Mutating a nanobody against a PadR family regulator

The starting design was a nanobody that sat against the helices of a PadR family transcriptional regulator from Salisediminibacterium, using its framework as well as its three binding loops, the CDRs. The structures here were computed, so every effect on binding is a prediction rather than a measurement.

Target sequence: MTRFQQGRHTSAFILLLLNDGPAYGGQLLSRLDDELPWNPIDSPSLYRTLKQLEEAGDVTSEWVQAGDDRPVKWYRLTETGRSTLQAFHEDIRLRAMNLRYFLDKYEQQKEDPE

Starting nanobody: QVQLQESGGGLEQPGGSLRLSCATSGVTSNINLVGWYRQAPGKQRELVATFVSGDRPFYADFVEGRFTISRDNAKNTVYLQMNGLRPEDTAVYYCHALIDDEEVGGEVHYWGQGTQVTVSS

Predicted structure:
């Protein structure tokens, strides 16, 4: 593991995507790959986190079979999951403010060298 | 090893108060969230309160100003002051932490063993 893998916010992103509606793990992983500018979340991390979120009551799951396909496990955000998502929103908002400060300060220093 | 140890649960009357404590140990990385969940009989676990970045408290809507989360960093302890208790607050209360874990390559959810709060009807 590299030092830059910390702060992936895997729980937060899963809850954010499920706020749009139920999904199975493959859909979630595909959306993360498509929608994040760069996706640090791999398949083992996704499924480990889904298990942890279900244990916390933030999501529920059910097996769904459609036609002759093998059943897939669908996940759904719960009411406590919406509350947890709000907590993540506040946490990430605060972190983003600090990261924005860093970037602005760095760019200002490049424009005003000593 | 990260360990979370709750205490302070008990039996109370409606309108009463309890203070829960969670001693934390073995934490060597950033704590992203630390706080409290609860699980009533026959229900799923639910968030009650947590600290987010900047030691900012967040409360679930059902708390309605009745509970206050606090911490004493010198004692590595997180508290939940519970006032105006109602029968629907009856649950096992769990200390919870979301902590970066370099061995796992991500964030890990940690739980205490739980402490029972019972509010008689």
């Amino acid at each position: 593991m590299t030092r830059f893998q910390q702060g992936r916010h895997t729980s937060a992103f899963i809850l954010l995507l499920l706020n749009d509606g139920p999904a199975y793990g493959g859909q979630l992983l595909s959306r993360l790959d498509d929608e994040l500018p760069w996706n640090p979340i791999d398949s083992p991390s996704l499924y480990r986190t889904l298990k942890q979120l279900e244990e916390a009551g933030d999501v529920t799951s059910e097996w769904v079979q459609a036609g002759d396909d093998r059943p897939v496990k669908w996940y759904r955000l719960t009411e406590t999951g919406r509350s947890t998502l709000q907590a993540f929103h506040e946490d990430i908002r605060l972190r983003a403010m600090n990261l924005r400060y860093f970037l602005d300060k760095y760019e200002q220093q490049k424009e005003d060298p000593e | 090893q990260v360990q979370l140890q709750e205490s302070g649960g008990g039996l109370e009357q409606p309108g009463g108060s309890l203070r829960l404590s969670c001693a934390t140990s073995g934490v060597t990385s950033n704590i992203n969230l630390v706080g409290w969940y609860r699980q009533a009989p026959g229900k799923q676990r639910e968030l009650v309160a947590t600290f987010v970045s900047g030691d900012r408290p967040f409360y679930a809507d059902f708390v309605e100003g009745r509970f206050t989360i606090s911490r004493d960093n010198a004692k590595n302890t997180v508290y939940l002051q519970m006032n105006g208790l109602r029968p629907e607050d009856t649950a096992v209360y769990y200390c919870h932490a979301l902590i970066d874990d370099e061995e796992v390559g991500g964030e890990v959810h940690y739980w205490g063993q739980g402490t029972q709060v019972t509010v008689s009807s």

Numbering is sequential along each chain, with no antibody scheme. CDR2 lay along the target helix running from Ser83 to Arg95, while CDR3 reached target Gln6, Arg8, Ser11, Arg48 and Gln52. The binder's Leu33 and Leu98 rested on target Phe88, and its framework residues Tyr37, Arg45 and Trp111 gathered around target Ala56. Each mutant was compared with its parent, the best design so far.

The first mutant changed serine 53 to proline in CDR2 and valine 104 to threonine in CDR3. The serine had hydrogen-bonded to target Asp91 and Arg95, and the valine had leaned on target Arg48. The pair was predicted to be very harmful, and no reliable binding pose emerged. Proline has neither a hydroxyl nor a backbone NH, so it probably could not replace the serine's bonds.

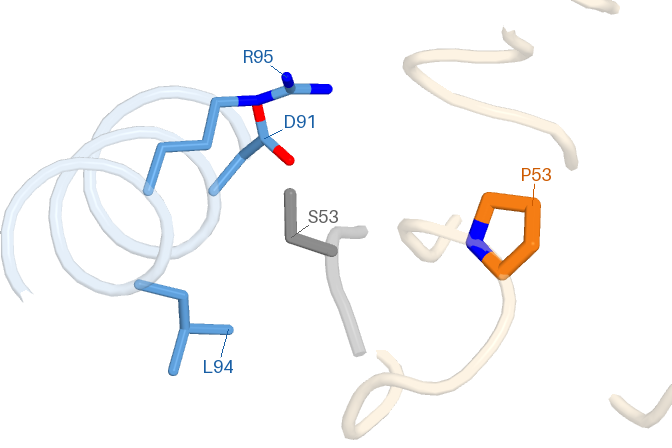
Serine 53 to proline, overlaid on the parent's pose, with the old side chain gray, the new one orange and target Asp91, Leu94 and Arg95 blue. In every panel, a dashed line is a polar contact in that particular model; the text counts only contacts that most of the models share.

Next came phenylalanine 58 to tyrosine and glutamate 102 to tyrosine. The CDR2 phenylalanine had covered target Ser83, Gln86 and Ala87, and the CDR3 glutamate had hydrogen-bonded to target Gln6. The modelled interaction got weaker. Binder Tyr58 gained a bond to Gln86 but left Ser83, Tyr102 found no steady partner, and the framework lost a backbone bond to target Thr80. The losses apparently outweighed the gain.

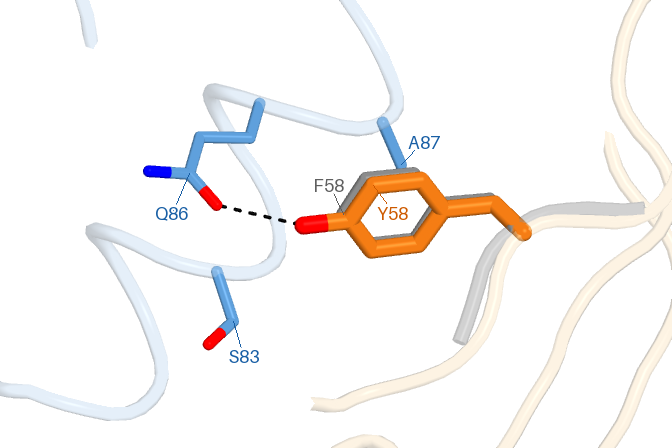
Phenylalanine 58 to tyrosine, beside target Ser83, Gln86 and Ala87.

A CDR3 mutant combined aspartate 100 to glutamate, glutamate 103 to valine and histidine 109 to glycine. On the target, the aspartate had touched Gln6, the glutamate had grazed Met1, and the histidine had bonded to Ser11 while resting on Gln52. This was expected to hurt badly. The nanobody could not be placed with confidence, perhaps because glycine removed the histidine's bridging side chain and loosened the loop.

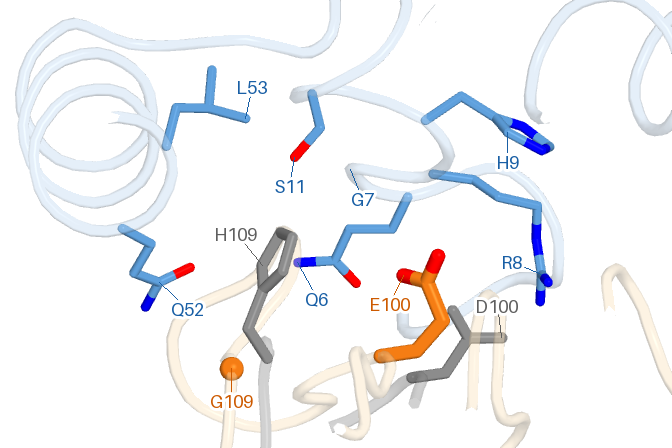
Aspartate 100 to glutamate and histidine 109 to glycine, near target Gln6, Ser11 and Gln52.

Phenylalanine 58 to leucine was then paired with aspartate 100 to glutamate, altering the contacts with target Ser83, Gln86 and Ala87 on one side and Gln6 on the other. The mutant came out far behind in the prediction, without a dependable pose. Leucine may cover the helix less well than a flat ring, though the glutamate could equally be responsible.

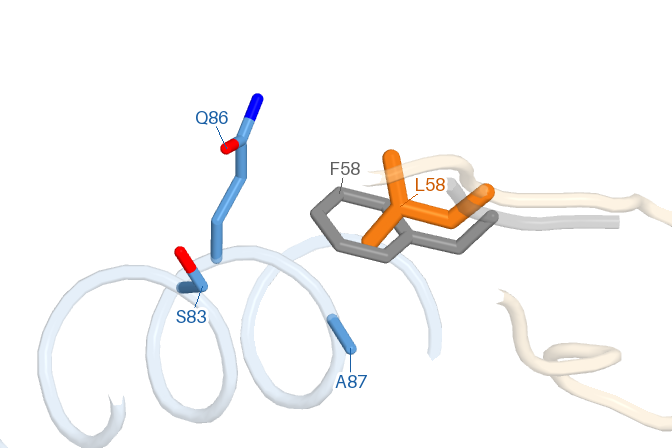
Phenylalanine 58 to leucine, beside target Ser83, Gln86 and Ala87.

Another mutant carried valine 52 to threonine and valine 108 to lysine. The first valine had sat on target Ala87 and Asp91, while the second had only brushed target Gln52. The combination was predicted to be strongly deleterious. Binder Thr52 lost Ala87, Lys108 added no firm contact, and contacts with target Leu94 and Gln6 disappeared elsewhere. A hydroxyl plausibly suits alanine's nonpolar surface less than the methyl it replaced.

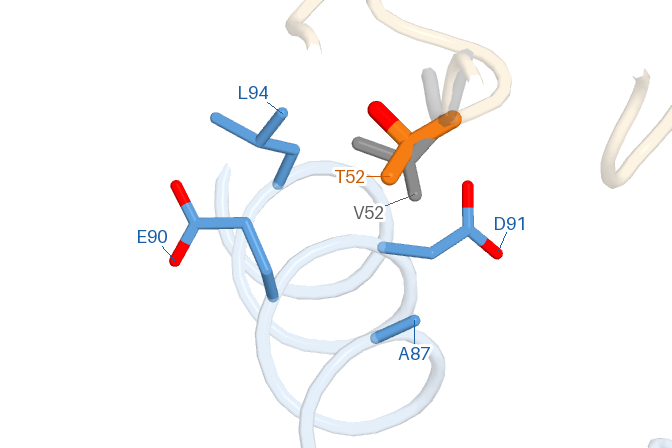
Valine 52 to threonine, with target Ala87, Glu90, Asp91 and Leu94.

Serine 53 to proline and phenylalanine 58 to tyrosine were tried together with glycine 105 to alanine. The serine and phenylalanine had held the target helix around Asp91 and Ala87, and the glycine's backbone had bonded to target Arg8. The modelled interaction got much weaker and its geometry became uncertain. Proline was again a suspect, although its effect was not isolated.

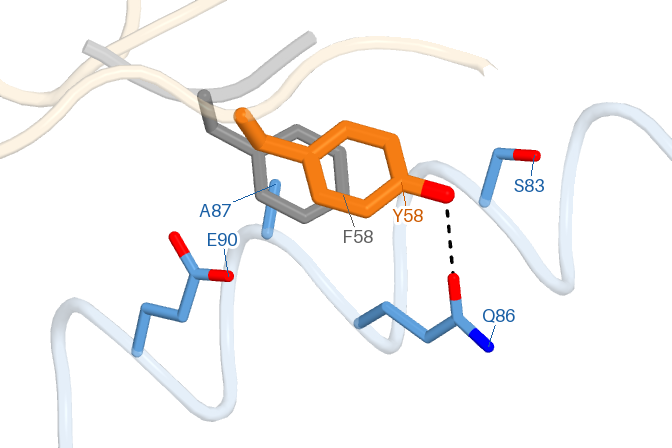
Phenylalanine 58 to tyrosine, with target Ser83, Gln86, Ala87 and Glu90.

The next set was phenylalanine 58 to methionine, aspartate 101 to glutamate and glycine 105 to aspartate. The ring had lain over target Ala87 and its neighbors, the aspartate had lacked a steady partner, and the glycine had bonded to target Arg8. These mutations were expected to hurt greatly. With no trustworthy pose to inspect, loss of the ring is only one possible cause.

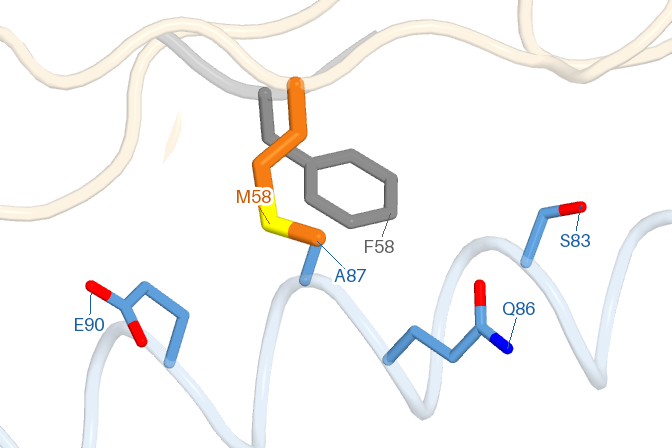
Phenylalanine 58 to methionine, with target Ser83, Gln86, Ala87 and Glu90.

Serine 53 to tyrosine came with glycine 105 to arginine and glutamate 107 to aspartate. On the target, the serine had bonded to Asp91 and Arg95, the glycine to Arg8, and the glutamate had skimmed His9, Thr10, Ser11 and Gln52. The set was predicted to be beneficial and became the parent. Binder Tyr53 kept the backbone bond to Asp91, lay against target Leu94 and Arg95, and hydrogen-bonded to target Asn98. Binder Arg105 formed a salt bridge with target Asp42, despite approaching the positive Arg8. Binder Asp107 bonded to the Thr10 and Ser11 backbone and the Ser11 side chain, suggesting that the shorter acid fitted better. Any of these may have contributed.

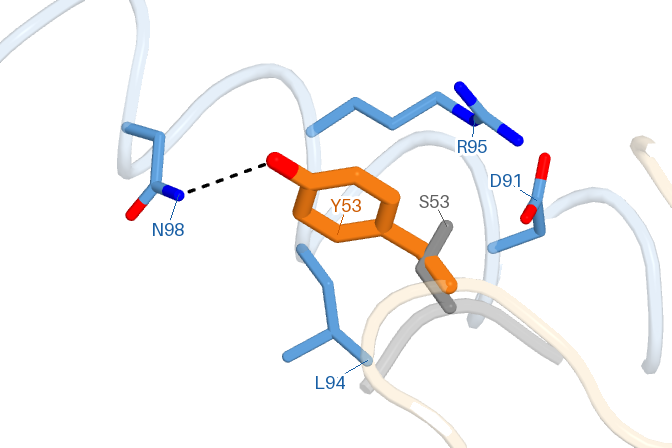
Serine 53 to tyrosine, with target Asp91, Leu94, Arg95 and Asn98.

On this parent, valine 52 to isoleucine and phenylalanine 58 to asparagine accompanied arginine 105 to glycine. Both CDR2 residues had touched target Ala87, and the arginine had paired with target Asp42. The mutant came out behind in the prediction. Binder Ile52 traded Ala87 for target Glu90 and Leu94, and Asn58 lost target Gln86. The glycine regained its bond to target Arg8 but gave up the salt bridge. Thinner coverage around Gln86 and Ala87 may have mattered.

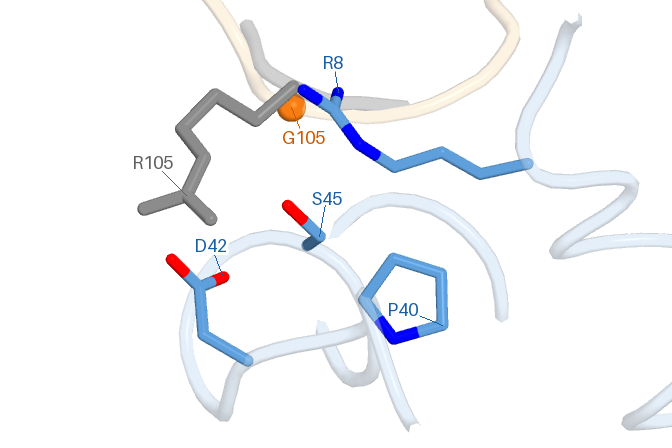
Arginine 105 to glycine, near target Arg8, Pro40, Asp42 and Ser45.

Tyrosine 53 to histidine, leucine 98 to phenylalanine and valine 108 to proline followed. The tyrosine had stretched from target Asp91 to Asn98, the leucine had met target Phe88, and the valine had grazed target Gln52. Together they were predicted to be very harmful, leaving no convincing pose. Shorter reach, crowding at Phe88 or a kinked CDR3 could each be the reason.

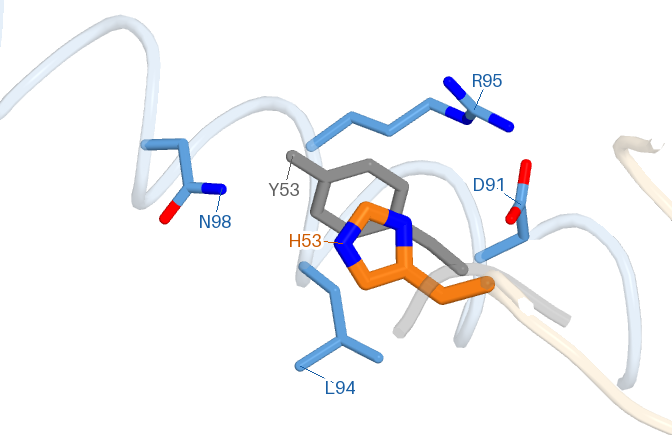
Tyrosine 53 to histidine, with target Asp91, Leu94, Arg95 and Asn98.

Asparagine 30 to lysine, in CDR1, was paired with valine 52 to arginine. The asparagine had hardly reached target Gln6, whereas the valine had nestled against target Ala87 and Asp91. The modelled interaction got far weaker, and the placement was unreliable. A long, charged arginine probably did not fit the valine's space.

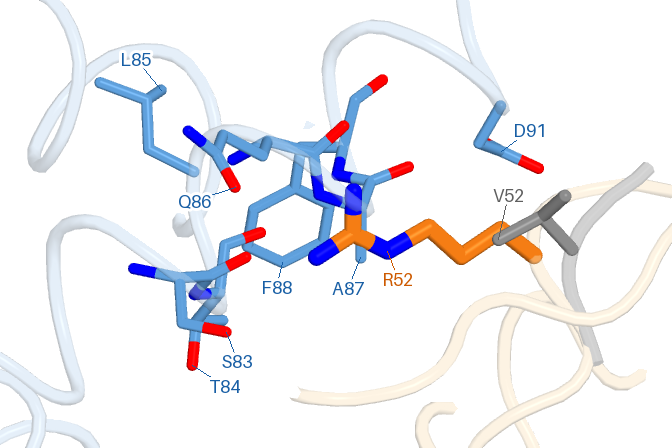
Valine 52 to arginine, overlaid on the parent's pose near target Ala87, Phe88 and Asp91.

The next mutations were valine 34 to methionine and valine 108 to asparagine. The former valine, in CDR1, had made no steady target contact, and the latter had brushed target Gln52. The pair was expected to help, and both were carried forward. Binder Asn108 hydrogen-bonded to target Arg48 and Gln52, and Arg48 exchanged a bond with the binder's Val104 backbone for one at Asp107. An amide seems well matched to these polar partners. Binder Met34 stayed off the interface, though an indirect effect remains possible.

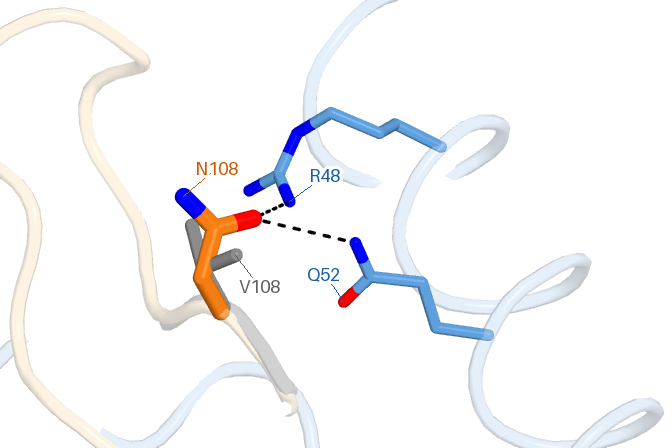
Valine 108 to asparagine, beside target Arg48 and Gln52.

Tyrosine 53 to tryptophan was combined with aspartate 107 to lysine. The tyrosine had lain along target Asp91, Leu94 and Arg95, and the aspartate had bonded to target Ser11 and Arg48. In the prediction this mutant came out far behind, with no settled pose. Lysine's side chain cannot accept hydrogen bonds as aspartate's does, and tryptophan may have been too bulky.

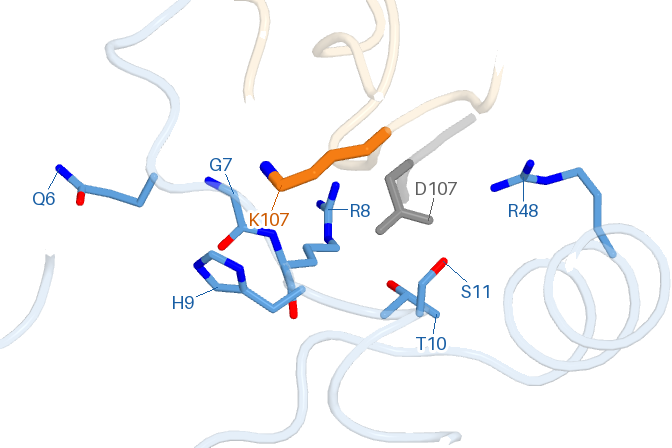
Aspartate 107 to lysine, overlaid on the parent's pose near target Thr10, Ser11 and Arg48.

Arginine 105 to histidine and asparagine 108 to histidine came next. On the target, the arginine had contacted Arg8, Asp42 and Ser45, and the asparagine had linked Arg48 and Gln52. The change was predicted to be deleterious. Binder His105 made only backbone bonds, to Ser45 and Arg48, His108 lost Gln52, and Glu102 lost its salt bridge to target Arg8. This thinner polar network may explain the result.

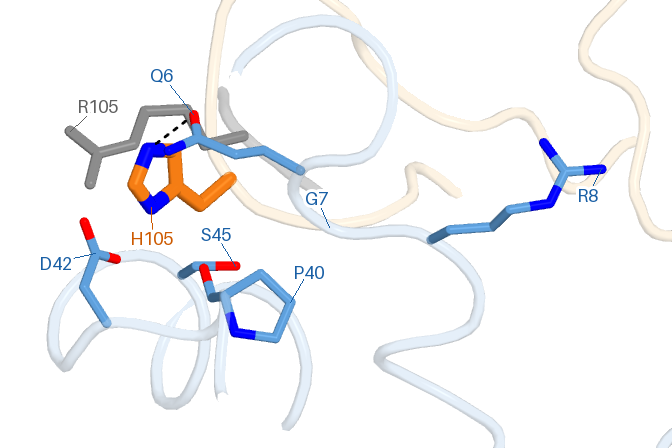
Arginine 105 to histidine, near target Arg8, Asp42 and Ser45.

Another CDR3 mutant joined glutamate 102 to tryptophan with glycine 106 to tryptophan. The glutamate had formed salt bridges with target Arg3 and Arg8, and the glycine had skimmed target Arg8, Thr10, Ser45 and Arg48. The modelled interaction got weaker. Binder Trp102 rested on target Arg3 and Phe4, and Trp106 on Ser45 and Arg48, but binder Asn32 lost its bond to target Arg95. The extra packing apparently did not repay the lost polar contacts.

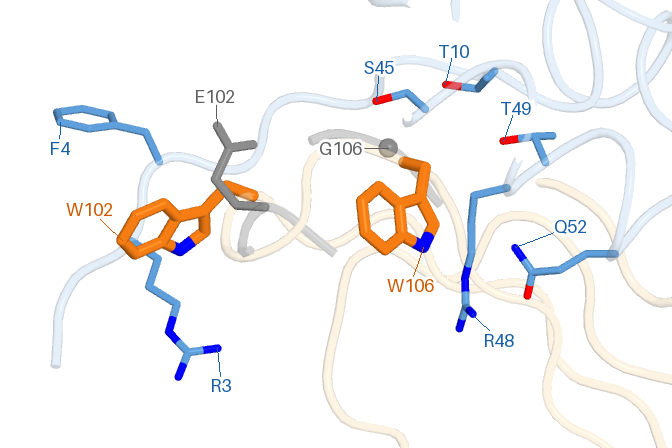
Glutamate 102 to tryptophan and glycine 106 to tryptophan, near target Arg3, Phe4, Ser45 and Arg48.

Asparagine 32 to aspartate was tried with aspartate 107 to leucine. The asparagine had bonded to target Arg95, and the aspartate to target Ser11 and Arg48. The pair was expected to hurt severely. Binder Asp32 gained salt bridges to target Arg8 and Arg95, yet Leu107 merely grazed target Gln52, and the framework lost contacts with target Ala56, Gly57 and Asp58. Losing the polar anchor at Ser11 probably cost more than the new bridges offered.

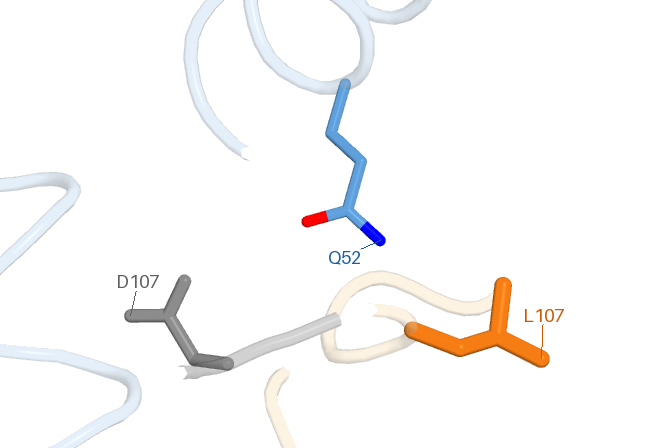
Aspartate 107 to leucine beside target Gln52, with the parent overlaid on the mutant's pose.

Arginine 105 to lysine and glycine 106 to asparagine altered neighboring CDR3 positions. The arginine had paired with target Asp42, while the glycine had only lightly touched the area around target Thr10 and Ser45. This mutant came out ahead in the prediction and became the parent. Binder Asn106 hydrogen-bonded to target Thr10 and Thr49, while binder Asn32 and Asp100 gained bonds to the target backbone at Arg8 and Gly7, respectively. The lysine made little contact, and binder Tyr53 lost its bond to target Asn98. The new hydrogen bonds plausibly outweighed that loss and the missing salt bridge.

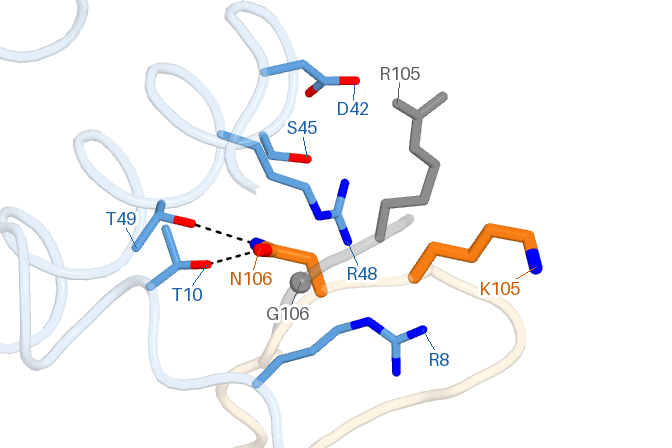
Arginine 105 to lysine and glycine 106 to asparagine, near target Arg8, Thr10, Asp42 and Thr49.

Threonine 50 to serine, arginine 56 to aspartate and aspartate 100 to lysine were then combined. On the target, the threonine had grazed Ala87, the arginine had leaned on Leu94 near Arg93, and the aspartate had held Gly7 and Arg8. The set was predicted to be strongly deleterious and gave no reliable pose. A lysine replacing Arg8's salt-bridge partner may well have been repelled.

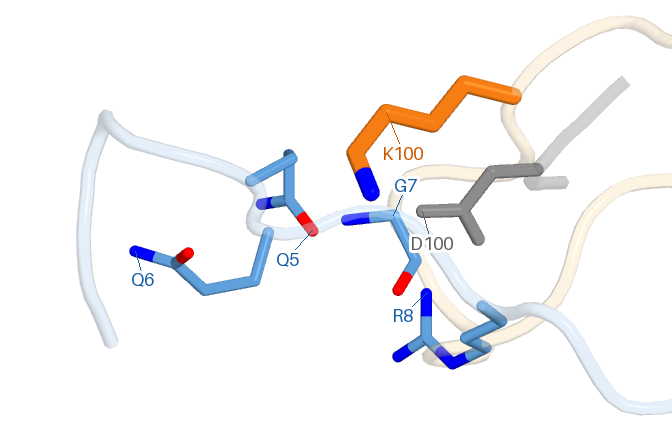
Aspartate 100 to lysine, overlaid on the parent's pose near target Gln5, Gln6, Gly7 and Arg8.

Threonine 50 to serine was also paired with tyrosine 53 to arginine. The threonine had just reached target Ala87, and the tyrosine had covered target Asp91, Leu94 and Arg95. The modelled interaction got much weaker. Binder Ser50 had no steady partner, and Arg53 formed a salt bridge with Asp91 but lost the backbone bond and the Leu94 contact. Those losses, and a positive charge beside Arg95, probably outweighed the bridge.

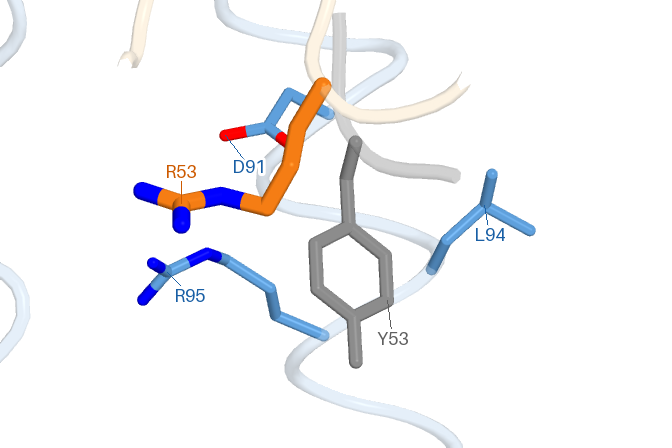
Tyrosine 53 to arginine, with target Asp91, Leu94 and Arg95.

The best design came out far ahead of the start in the prediction, with a confidently modelled interface. It carried valine 34 to methionine, serine 53 to tyrosine, glycine 105 to lysine, glycine 106 to asparagine, glutamate 107 to aspartate and valine 108 to asparagine.

Final nanobody: QVQLQESGGGLEQPGGSLRLSCATSGVTSNINLMGWYRQAPGKQRELVATFVYGDRPFYADFVEGRFTISRDNAKNTVYLQMNGLRPEDTAVYYCHALIDDEEVKNDNHYWGQGTQVTVSS

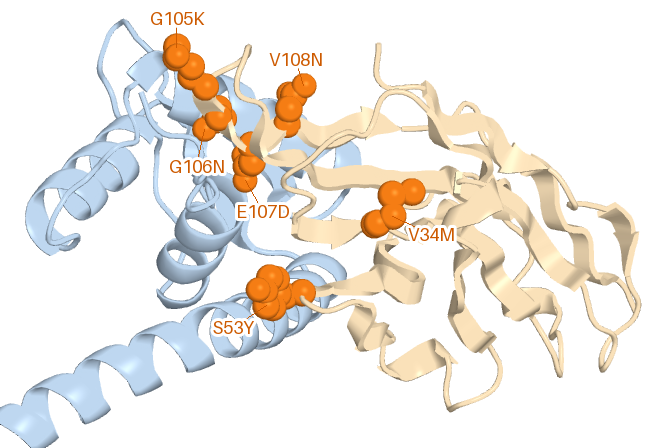
The final complex, with the target pale blue, the binder pale orange and side chains that differ from the start as orange spheres.

Because mutations always came in groups, preferences at single positions are inferences. Along the target helix from Gln86 to Arg95, the predictions favor nonpolar and aromatic binder residues: a compact Val52, the ring of Phe58, and Tyr53 with its backbone bond to target Asp91. Binder Leu33 and Leu98 on target Phe88, and the framework around target Ala56, Thr80 and Thr84, complete that surface.

In CDR3, the predictions favor acids and short polar side chains. Binder Asp100 and Glu102 face target Arg8, Asp107 holds target Thr10 and Ser11, Asn106 links target Thr10 and Thr49, and Asn108 links target Arg48 and Gln52. A salt bridge from binder position 105 appears dispensable. The predictions disfavor mutants that put proline at 53, replace Val52, Tyr53 or Phe58, turn the CDR3 acids positive, or trade that loop's hydrogen bonds for bulk.